The target is human Hikeshi, a protein that carries Hsp70 chaperones into the nucleus during heat stress. The site of interest is a patch of strands and their adjoining loops.

Target sequence: MFGCLVAGRLVQTAAQQVAEDKFVFDLPDYESINHVVVFMLGTIPFPEGMGGSVYFSYPDSNGMPVWQLLGFVTNGKPSAIFKISGLKSGEGSQHPFGAMNIVRTPSVAQIGISVELLDSMAQQTPVGNAAVSSVDSFTQFTQKMLDNFYNFASSFAVSQAQMTPSPSEMFIPANVVLKWYENFQRRLAQNPLFW

Starting design, a helical minibinder of 119 residues: TPYAKAMLLRWRAILYRKRGDLEKAIEKLEEALRLNPKDPYAYLSLGKIYKRKGELEKAKEAFERAIEINPDSPMAWWRLARLYEEEGDTEEALKELEEAYELAPENEEIKKELERLEK

Predicted starting complex, target first:
């Protein structure tokens, strides 16, 4: 469904589902993190007219969670890079995650994804410093991230005999990742703004 | 896979529910449950829809089924507590709300509701 990537860490692809329409990734040692990439895995698109609002949550000085709207992912924009280094003491945003936090530790932040109507998302305003907007820097970062993602995902390829899937788990064949990587890399080289 | 299809159906039901088409939402959730009968989030959605329709016994059954499948979900316990409160059964509402609080003690909404009912 969703993925969450921090530079220098293993990509997370198993979001914790905390409601019918809400998903969470834990970010341990969040104070060392400057940027987070949130993306759709591509196997399950949003229904037409829906998208994902992306939130960042960290504990404040009183240990209470503070949630901030980072931005959005949609079928038309299935990945986004968010800068979080400046958000660790910021003002909270209105958010839908109130009753859904199951596990908290003081050193762990969270990325929350709430599936919502596009019309409702259009009324929301992300915190002003979260988006990364440089095209040249974004293209270079994206290319390096795609290389890293491909190498990482390929290291988890398993034989059929090693698989013990649960009903809720999904798996990506390694050759699908390679095909996607090659196609994306070719398109990015032809048009850095095709995305 | 049948689980991926069930999830898409559940997403579709959320769309219908938010747009007020509760009958289509139920239809999609029932279809999703035929593909994945132990989906606690489908039952959670059904419970919310039945509550909006005023069918409170069906709402309770749905939330109880969600709890049976995933007792570690504070949302299902919280929703059930609210139903008991609306029926005037404060004692049972407190019981269910205490379970939600134990699962999510940092949730201010649950904490405030628990404190209110204990007065």
């Amino acid at each position: 469904m969703f993925g969450c990537l921090v530079a220098g860490r293993l990509v997370q692809t198993a979001a914790q589902q905390v409601a019918e329409d809400k998903f969470v990734f834990d970010l341990p040692d969040y104070e060392s993190i400057n940027h987070v990439v949130v993306f759709m895995l591509g196997t399950i698109p949003f229904p037409e007219g829906m998208g994902g609002s992306v939130y960042f949550s960290y504990p404040d000085s009183n240990g209470m969670p503070v949630w901030q709207l980072l931005g959005f992912v949609t079928n038309g924009k299935p990945s986004a890079i968010f800068k979080i280094s400046g958000l660790k003491s910021g003002e909270g945003s209105q958010h839908p995650f109130g009753a859904m936090n199951i596990v908290r530790t003081p050193s762990v932040a969270q990325i929350g994804i709430s599936v919502e109507l596009l019309d409702s998302m259009a009324q929301q305003t992300p915190v002003g410093n979260a988006a990364v907007s440089s095209v040249d820097s974004f293209t270079q970062f994206t290319q390096k991230m795609l290389d890293n993602f491909y190498n990482f995902a390929s290291s988890f390829a398993v034989s059929q005999a090693q698989m013990t899937p649960s009903p809720s788990e999904m798996f990506i064949p390694a050759n699908v990742v390679l095909k996607w990587y090659e196609n994306f890399q070719r398109r990015l080289a032809q048009n850095p703004l095709f995305w | 896979t049948p689980y991926a299809k069930a999830m898409l159906l559940r997403w579709r039901a959320i769309l219908y529910r938010k747009r007020g088409d509760l009958e289509k939402a139920i239809e999609k959730l029932e279809e999703a449950l035929r593909l994945n009968p132990k989906d606690p989030y489908a039952y959670l959605s059904l419970g919310k829809i039945y509550k909006r329709k005023g069918e409170l016994e069906k709402a309770k059954e749905a939330f109880e089924r969600a709890i049976e499948i995933n007792p570690d979900s504070p949302m299902a316990w919280w929703r059930l507590a609210r139903l008991y409160e609306e029926e005037g059964d404060t004692e049972e509402a407190l019981k269910e709300l205490e379970e939600a609080y134990e699962l999510a003690p940092e949730n201010e909404e649950i904490k405030k509701e628990l404190e209110r009912l204990e007065k």

All structures here, and all verdicts on whether a change helps, harms or spares binding, are computed rather than measured. Each mutant is built on and compared with the parent, the best design so far. Residues belong to the binder unless assigned to the target.

## Mutant 1

Problem: The starting design has no reliable placement on the target, so its contacts are unknown. What does P74Y+M75L, in helix 5, do?

Solution: Predicted binding stays about the same. The placement is still uncertain, and the parent is kept.

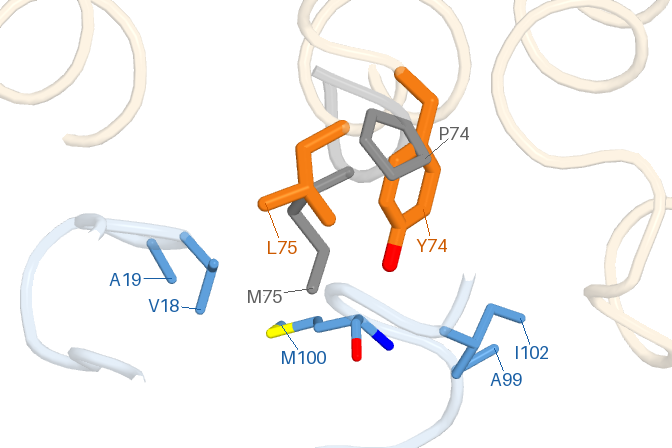
P74Y+M75L near target A19, A99 and M100, with old side chains in gray, new ones in orange and target residues in blue. The close-ups each come from a single predicted structure, whose polar contacts are dashed; the text goes by what most predictions agree on, which may be fewer bonds.

## Mutant 2

Problem: A4, in helix 1, has no known partner. Does A4V make a difference?

Solution: The mutant is predicted to bind as poorly as the parent. The larger side chain brings no credible docking and is dropped.

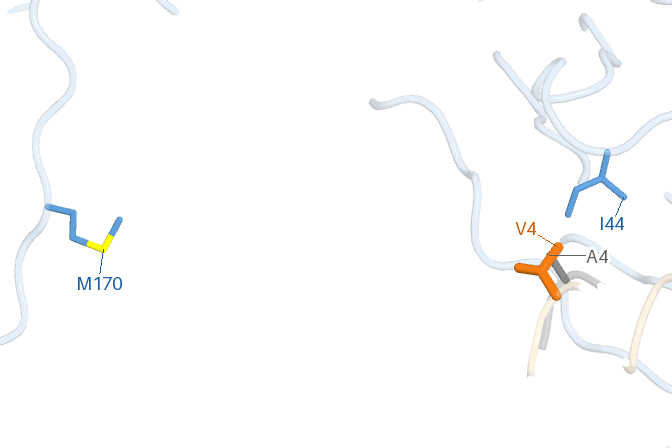
A4V beside target I44 and M170.

## Mutant 3

Problem: M7F+M75L replaces methionines in helices 1 and 5, neither with assignable contacts. What follows?

Solution: Binding is expected to remain just as poor. No dependable interface emerges, and the parent stands.

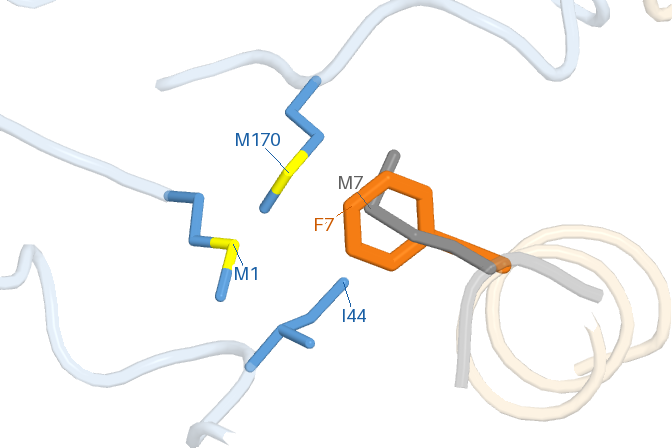
M7F with target M1, I44 and M170.

## Mutant 4

Problem: W11M+R12V removes an aromatic ring and a positive charge from helix 1, whose contacts are still unknown. How does it fare?

Solution: Predicted binding is equally poor, and the docking remains unsettled. This mutant nevertheless becomes the parent, without a clear gain.

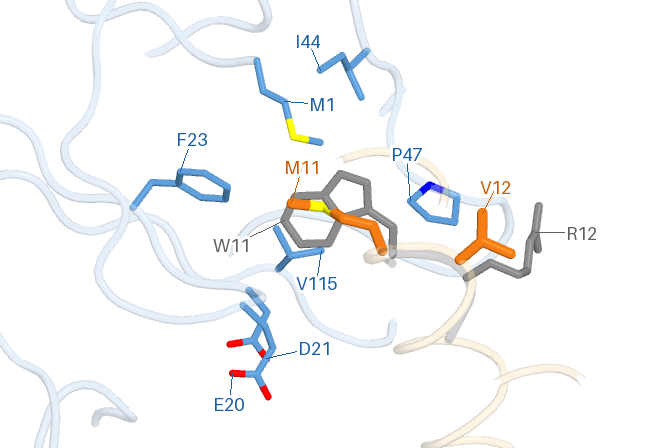
W11M+R12V among target residues including F23, I44, P47 and V115.

## Mutant 5

Problem: M11H+S45H+M75F puts rings into helices 1, 3 and 5, at positions with no established partners. What is the effect?

Solution: Modelled binding is as poor as before. The binder still cannot be placed with confidence, and none of these substitutions is kept.

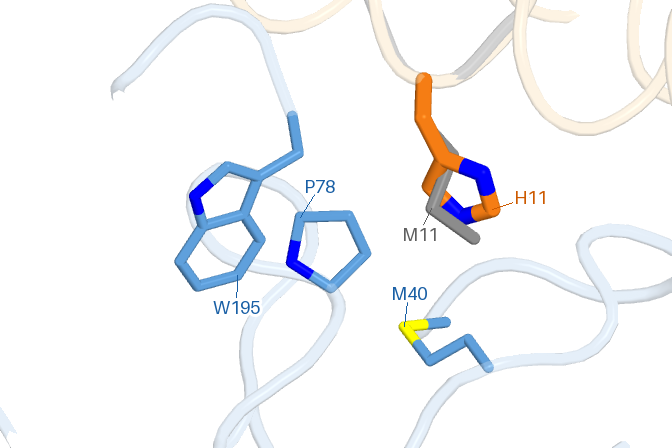
M11H near target M40, P78 and W195, with the old binder overlaid on the new pose.

## Mutant 6

Problem: In this still unplaced parent, M11W+V12R+M75L+W78Y restores the original helix 1 and alters helix 5. What happens?

Solution: The combination is predicted to boost binding greatly and becomes the parent. W11 now nestles against target M1, F2, F23, F46, P47 and V115, and R12 rests on target P47. L75 meets target A19 and M100, while Y78 lies against target A99.

The broad indole of W11 plausibly suits this hydrophobic patch. Yet the starting design also has W11 and R12, so its difference from this mutant lies in M75L+W78Y. M75L brings no gain in mutants 1 and 3, which hints at a role for Y78, but neither substitution is tested alone.

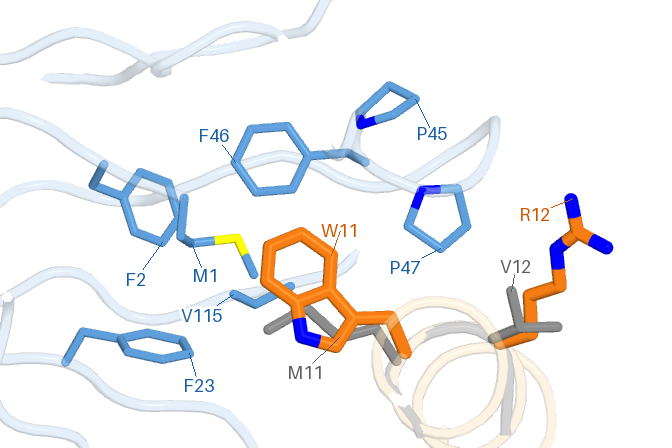
M11W+V12R with target M1, F2, F23, P45, F46, P47 and V115.

## Mutant 7

Problem: S45 in helix 3 grazes target E20, and E86 in helix 5 has no lasting target contact. What does S45N+E86R do?

Solution: It is predicted to diminish binding sharply and is discarded. The binder loses its reliable placement, leaving no contacts to show whether the larger amide, the charge reversal or both are responsible.

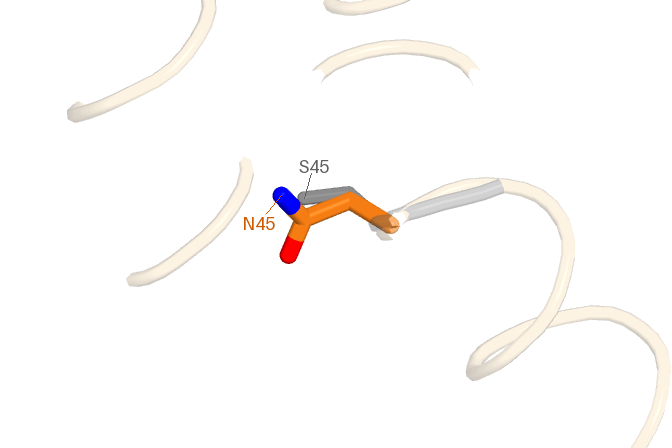
S45N, with the old binder overlaid on the new pose and no target residue near enough to draw.

## Mutant 8

Problem: In helix 1, L8 rests on target I44 and R10 brushes target Q17. K53, in helix 3, has no regular target partner. How does L8M+R10M+K53L compare?

Solution: A boost in binding is predicted, and all three substitutions are carried forward. M10 lies against target E20, M8 only skims target I44, and L53 remains unengaged. Elsewhere, M7 gains target F23, W11 gains target I44 and Y41 gains target V18. Closer hydrophobic seating may explain the gain, though no single substitution can be credited.

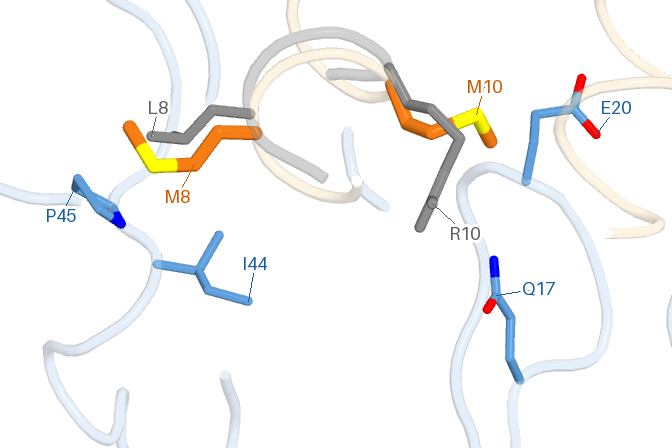
L8M+R10M beside target Q17, E20, I44 and P45.

## Mutant 9

Problem: A4 now sits against target I44, while loop residue E55 makes no consistent contact. What comes of A4V+E55D?

Solution: Computed binding is essentially unchanged, so the parent stays. The binder shifts, leaving V4 in glancing contact with target T43 and I44. Y3 gains hydrogen bonds to the backbone of target P167 and S168, but M7, M10 and W11 lose some packing. These changes may cancel.

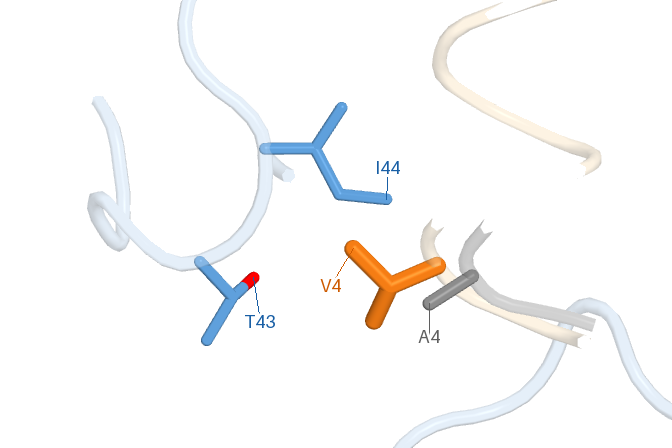
A4V near target T43 and I44, with the old binder overlaid on the new pose.

## Mutant 10

Problem: S45 lightly touches target E20, and E108 in helix 7 has no settled target partner. What does S45N+E108W change?

Solution: The pair is predicted to leave binding about level and is not kept. N45 presses against target E20 as M10 loses that contact, and W108 reaches target M64 and P65. Since N45 is tolerated here, E86R becomes the likelier culprit in mutant 7, although the parents differ and W108 could mask a cost.

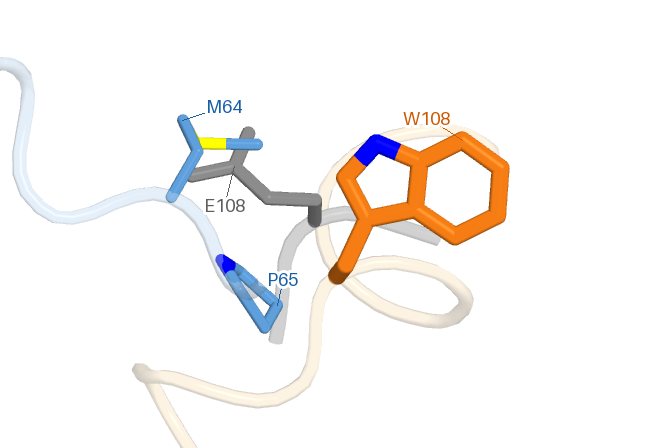
E108W with target M64 and P65, the old binder being overlaid on the new pose.

## Mutant 11

Problem: M7, in helix 1, fits against target M1, F23 and I44. How does this hydrophobic spot take M7F?

Solution: The substitution is predicted to diminish binding, and M7 is retained. F7 has the same partners, but A4 loses target I44 and M10 loses target E20. New contacts, including a salt bridge from K18 to target D21, apparently do not compensate. A rigid ring may fit less well than flexible methionine and nudge the helix.

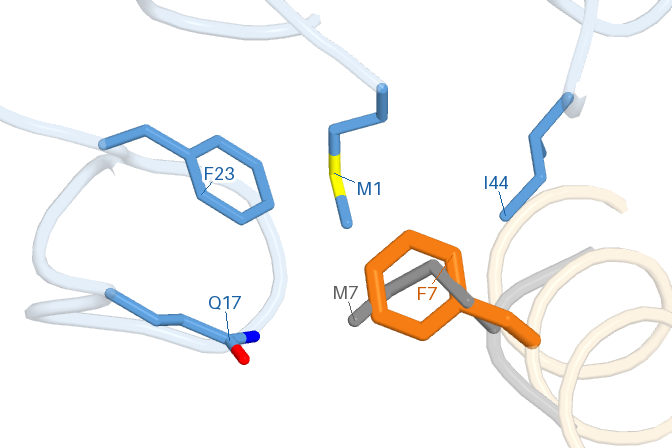
M7F among target M1, Q17, F23 and I44.

## Mutant 12

Problem: Loop residue D89 has no sustained contact with the target. Does reversing its charge with D89R matter?

Solution: Little change in binding is expected, and the parent remains. R89 is likewise unengaged, which probably explains the tolerance, despite some added packing elsewhere.

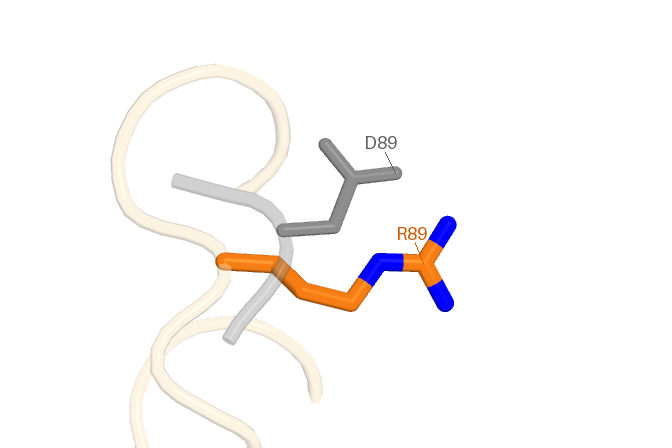
D89R, with no target residue close enough to show.

## Mutant 13

Problem: Early in helix 1, Y3 leans on target M1 and A4 on target I44. What results from Y3R+A4V?

Solution: The pair is predicted to boost binding slightly and becomes the parent. R3 has no stable target contact, V4 holds on to target I44, and M7 loses target F23. Farther along the helix, R17 and K18 gain salt bridges to target D21, a possible source of the benefit. A4V gives no gain in mutants 2 and 9, so Y3R or the pairing may matter, presumably indirectly.

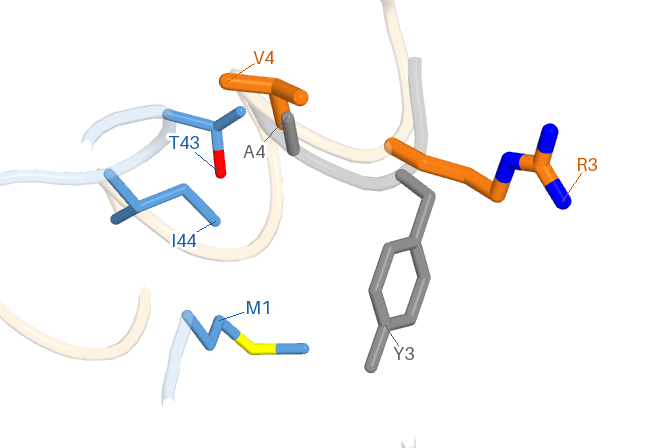
Y3R+A4V beside target M1, T43 and I44.

## Mutant 14

Problem: E87, in helix 5, has no persistent target partner. What does removing its charge with E87M do?

Solution: Predicted binding holds roughly steady, and the parent is kept. M87 also stays out of the interface. Packing gained elsewhere by K18 and E106 may offset that lost by W11, Y41 and S45.

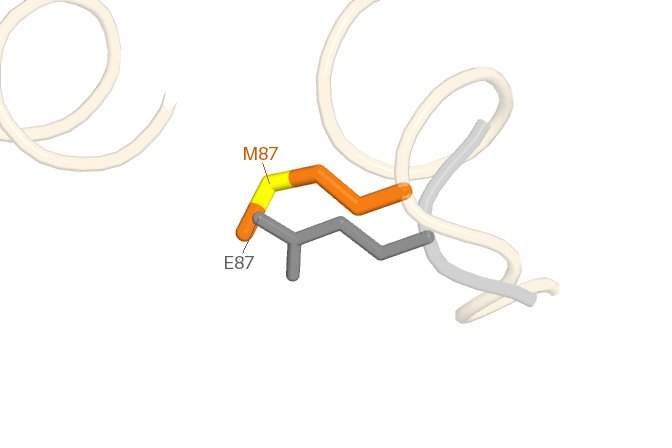
E87M, with no target residue within drawing range.

## Mutant 15

Problem: Y41, in helix 3, lies along target Q17, V18, A19 and E20 and hydrogen-bonds to the backbone of target Q17. Loop residue E106 just reaches target R104. How does Y41K+E106L fare?

Solution: It is predicted to diminish binding greatly and is rejected. K41 lacks the hydrogen bond and the contact with target V18, while L106 settles against target R104. W11 also loses target F23 and V115, and I14 loses target M50. Lysine probably cannot replace tyrosine's flat ring and hydroxyl, although E106L may share the blame.

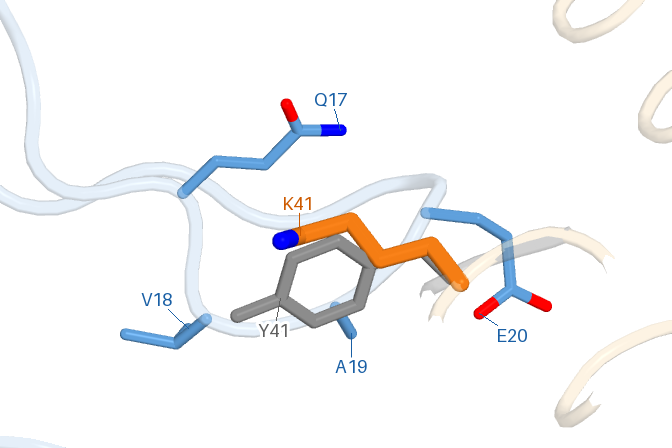
Y41K against target Q17, V18, A19 and E20.

## Mutant 16

Problem: E55 still makes no regular target contact from its loop. What is the effect of E55K?

Solution: The charge reversal is predicted to preserve binding and is not adopted. K55 finds no target partner either. Contacts reshuffle elsewhere, including loss of the salt bridge between R17 and target E20, with no evident net effect.

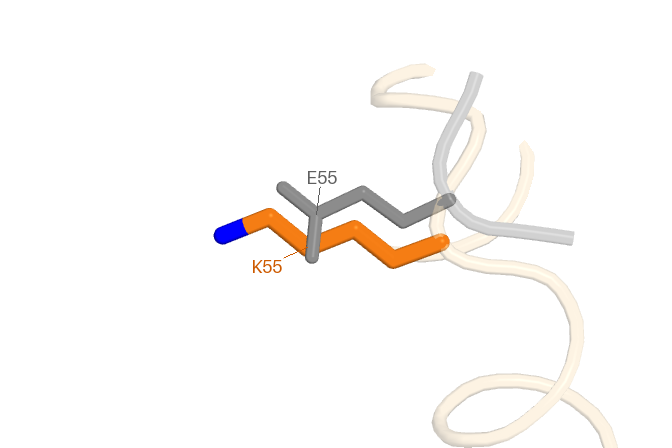
E55K, with no target residue near enough to appear.

## Mutant 17

Problem: E55D keeps the charge at the same unengaged position but shortens the side chain. Does length matter?

Solution: Modelled binding hardly moves, and the parent stands. D55 remains free of the target, while T1 gains target E169 and F171, and E109 loses its packing on target A99. Position 55 seems tolerant because it lies outside the interface.

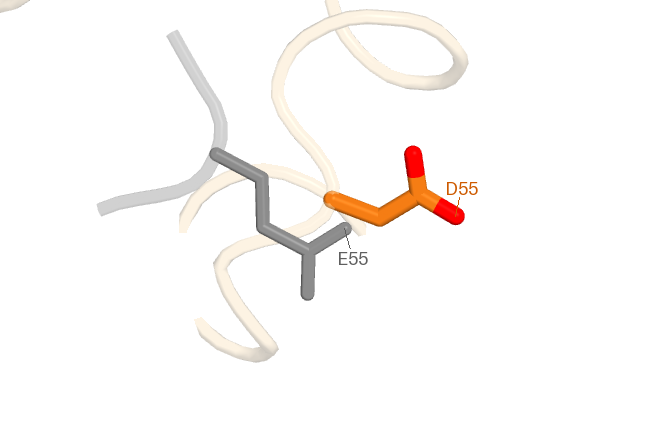
E55D, with no target residue close enough to draw.

## What the target wants

The best design is mutant 13, which carries Y3R+A4V+L8M+R10M+K53L+M75L+W78Y relative to the start. It is predicted to bind far better than the starting design, and its interface is modelled with moderate confidence.

Final sequence: TPRVKAMMLMWRAILYRKRGDLEKAIEKLEEALRLNPKDPYAYLSLGKIYKRLGELEKAKEAFERAIEINPDSPLAWYRLARLYEEEGDTEEALKELEEAYELAPENEEIKKELERLEK

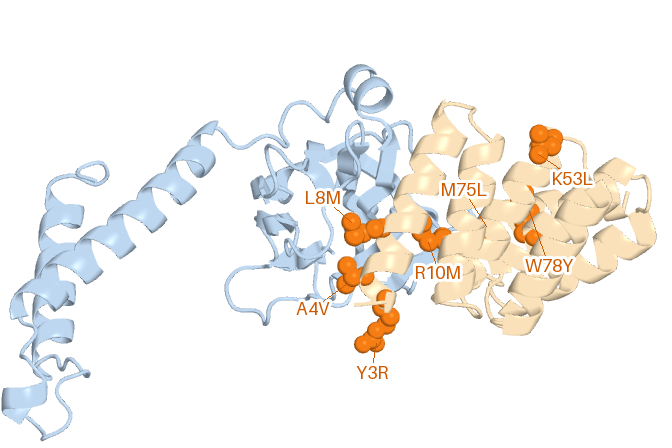
The final complex, with the target pale blue, the binder pale orange and side chains that differ from the start as orange spheres.

The predictions favor a large aromatic at position 11, where tryptophan contacts target F2, F23, I44 through P47, and V115. Beside it they favor flexible methionine at 7, against target M1 and I44, and accept a small hydrophobic residue at 4. I14 and L15 extend this surface to target M50.

The target's acidic E20 and D21 are met in the model by positive side chains at 17, 18 and 48. Tyrosine is favored at 41, combining packing along target Q17 through E20 with a backbone hydrogen bond. Leucine at 75 spans target A19 and M100 and is favored together with Y78, while polar N107 and E109 hydrogen-bond to the backbone of target A99. Several of these positions are never varied, so their roles rest on modelled contacts alone.

The predictions argue against phenylalanine at 7 and against the pairs Y41K+E106L and S45N+E86R. The substitutions tried at 55, 87 and 89, outside the interface, offer no predicted gain.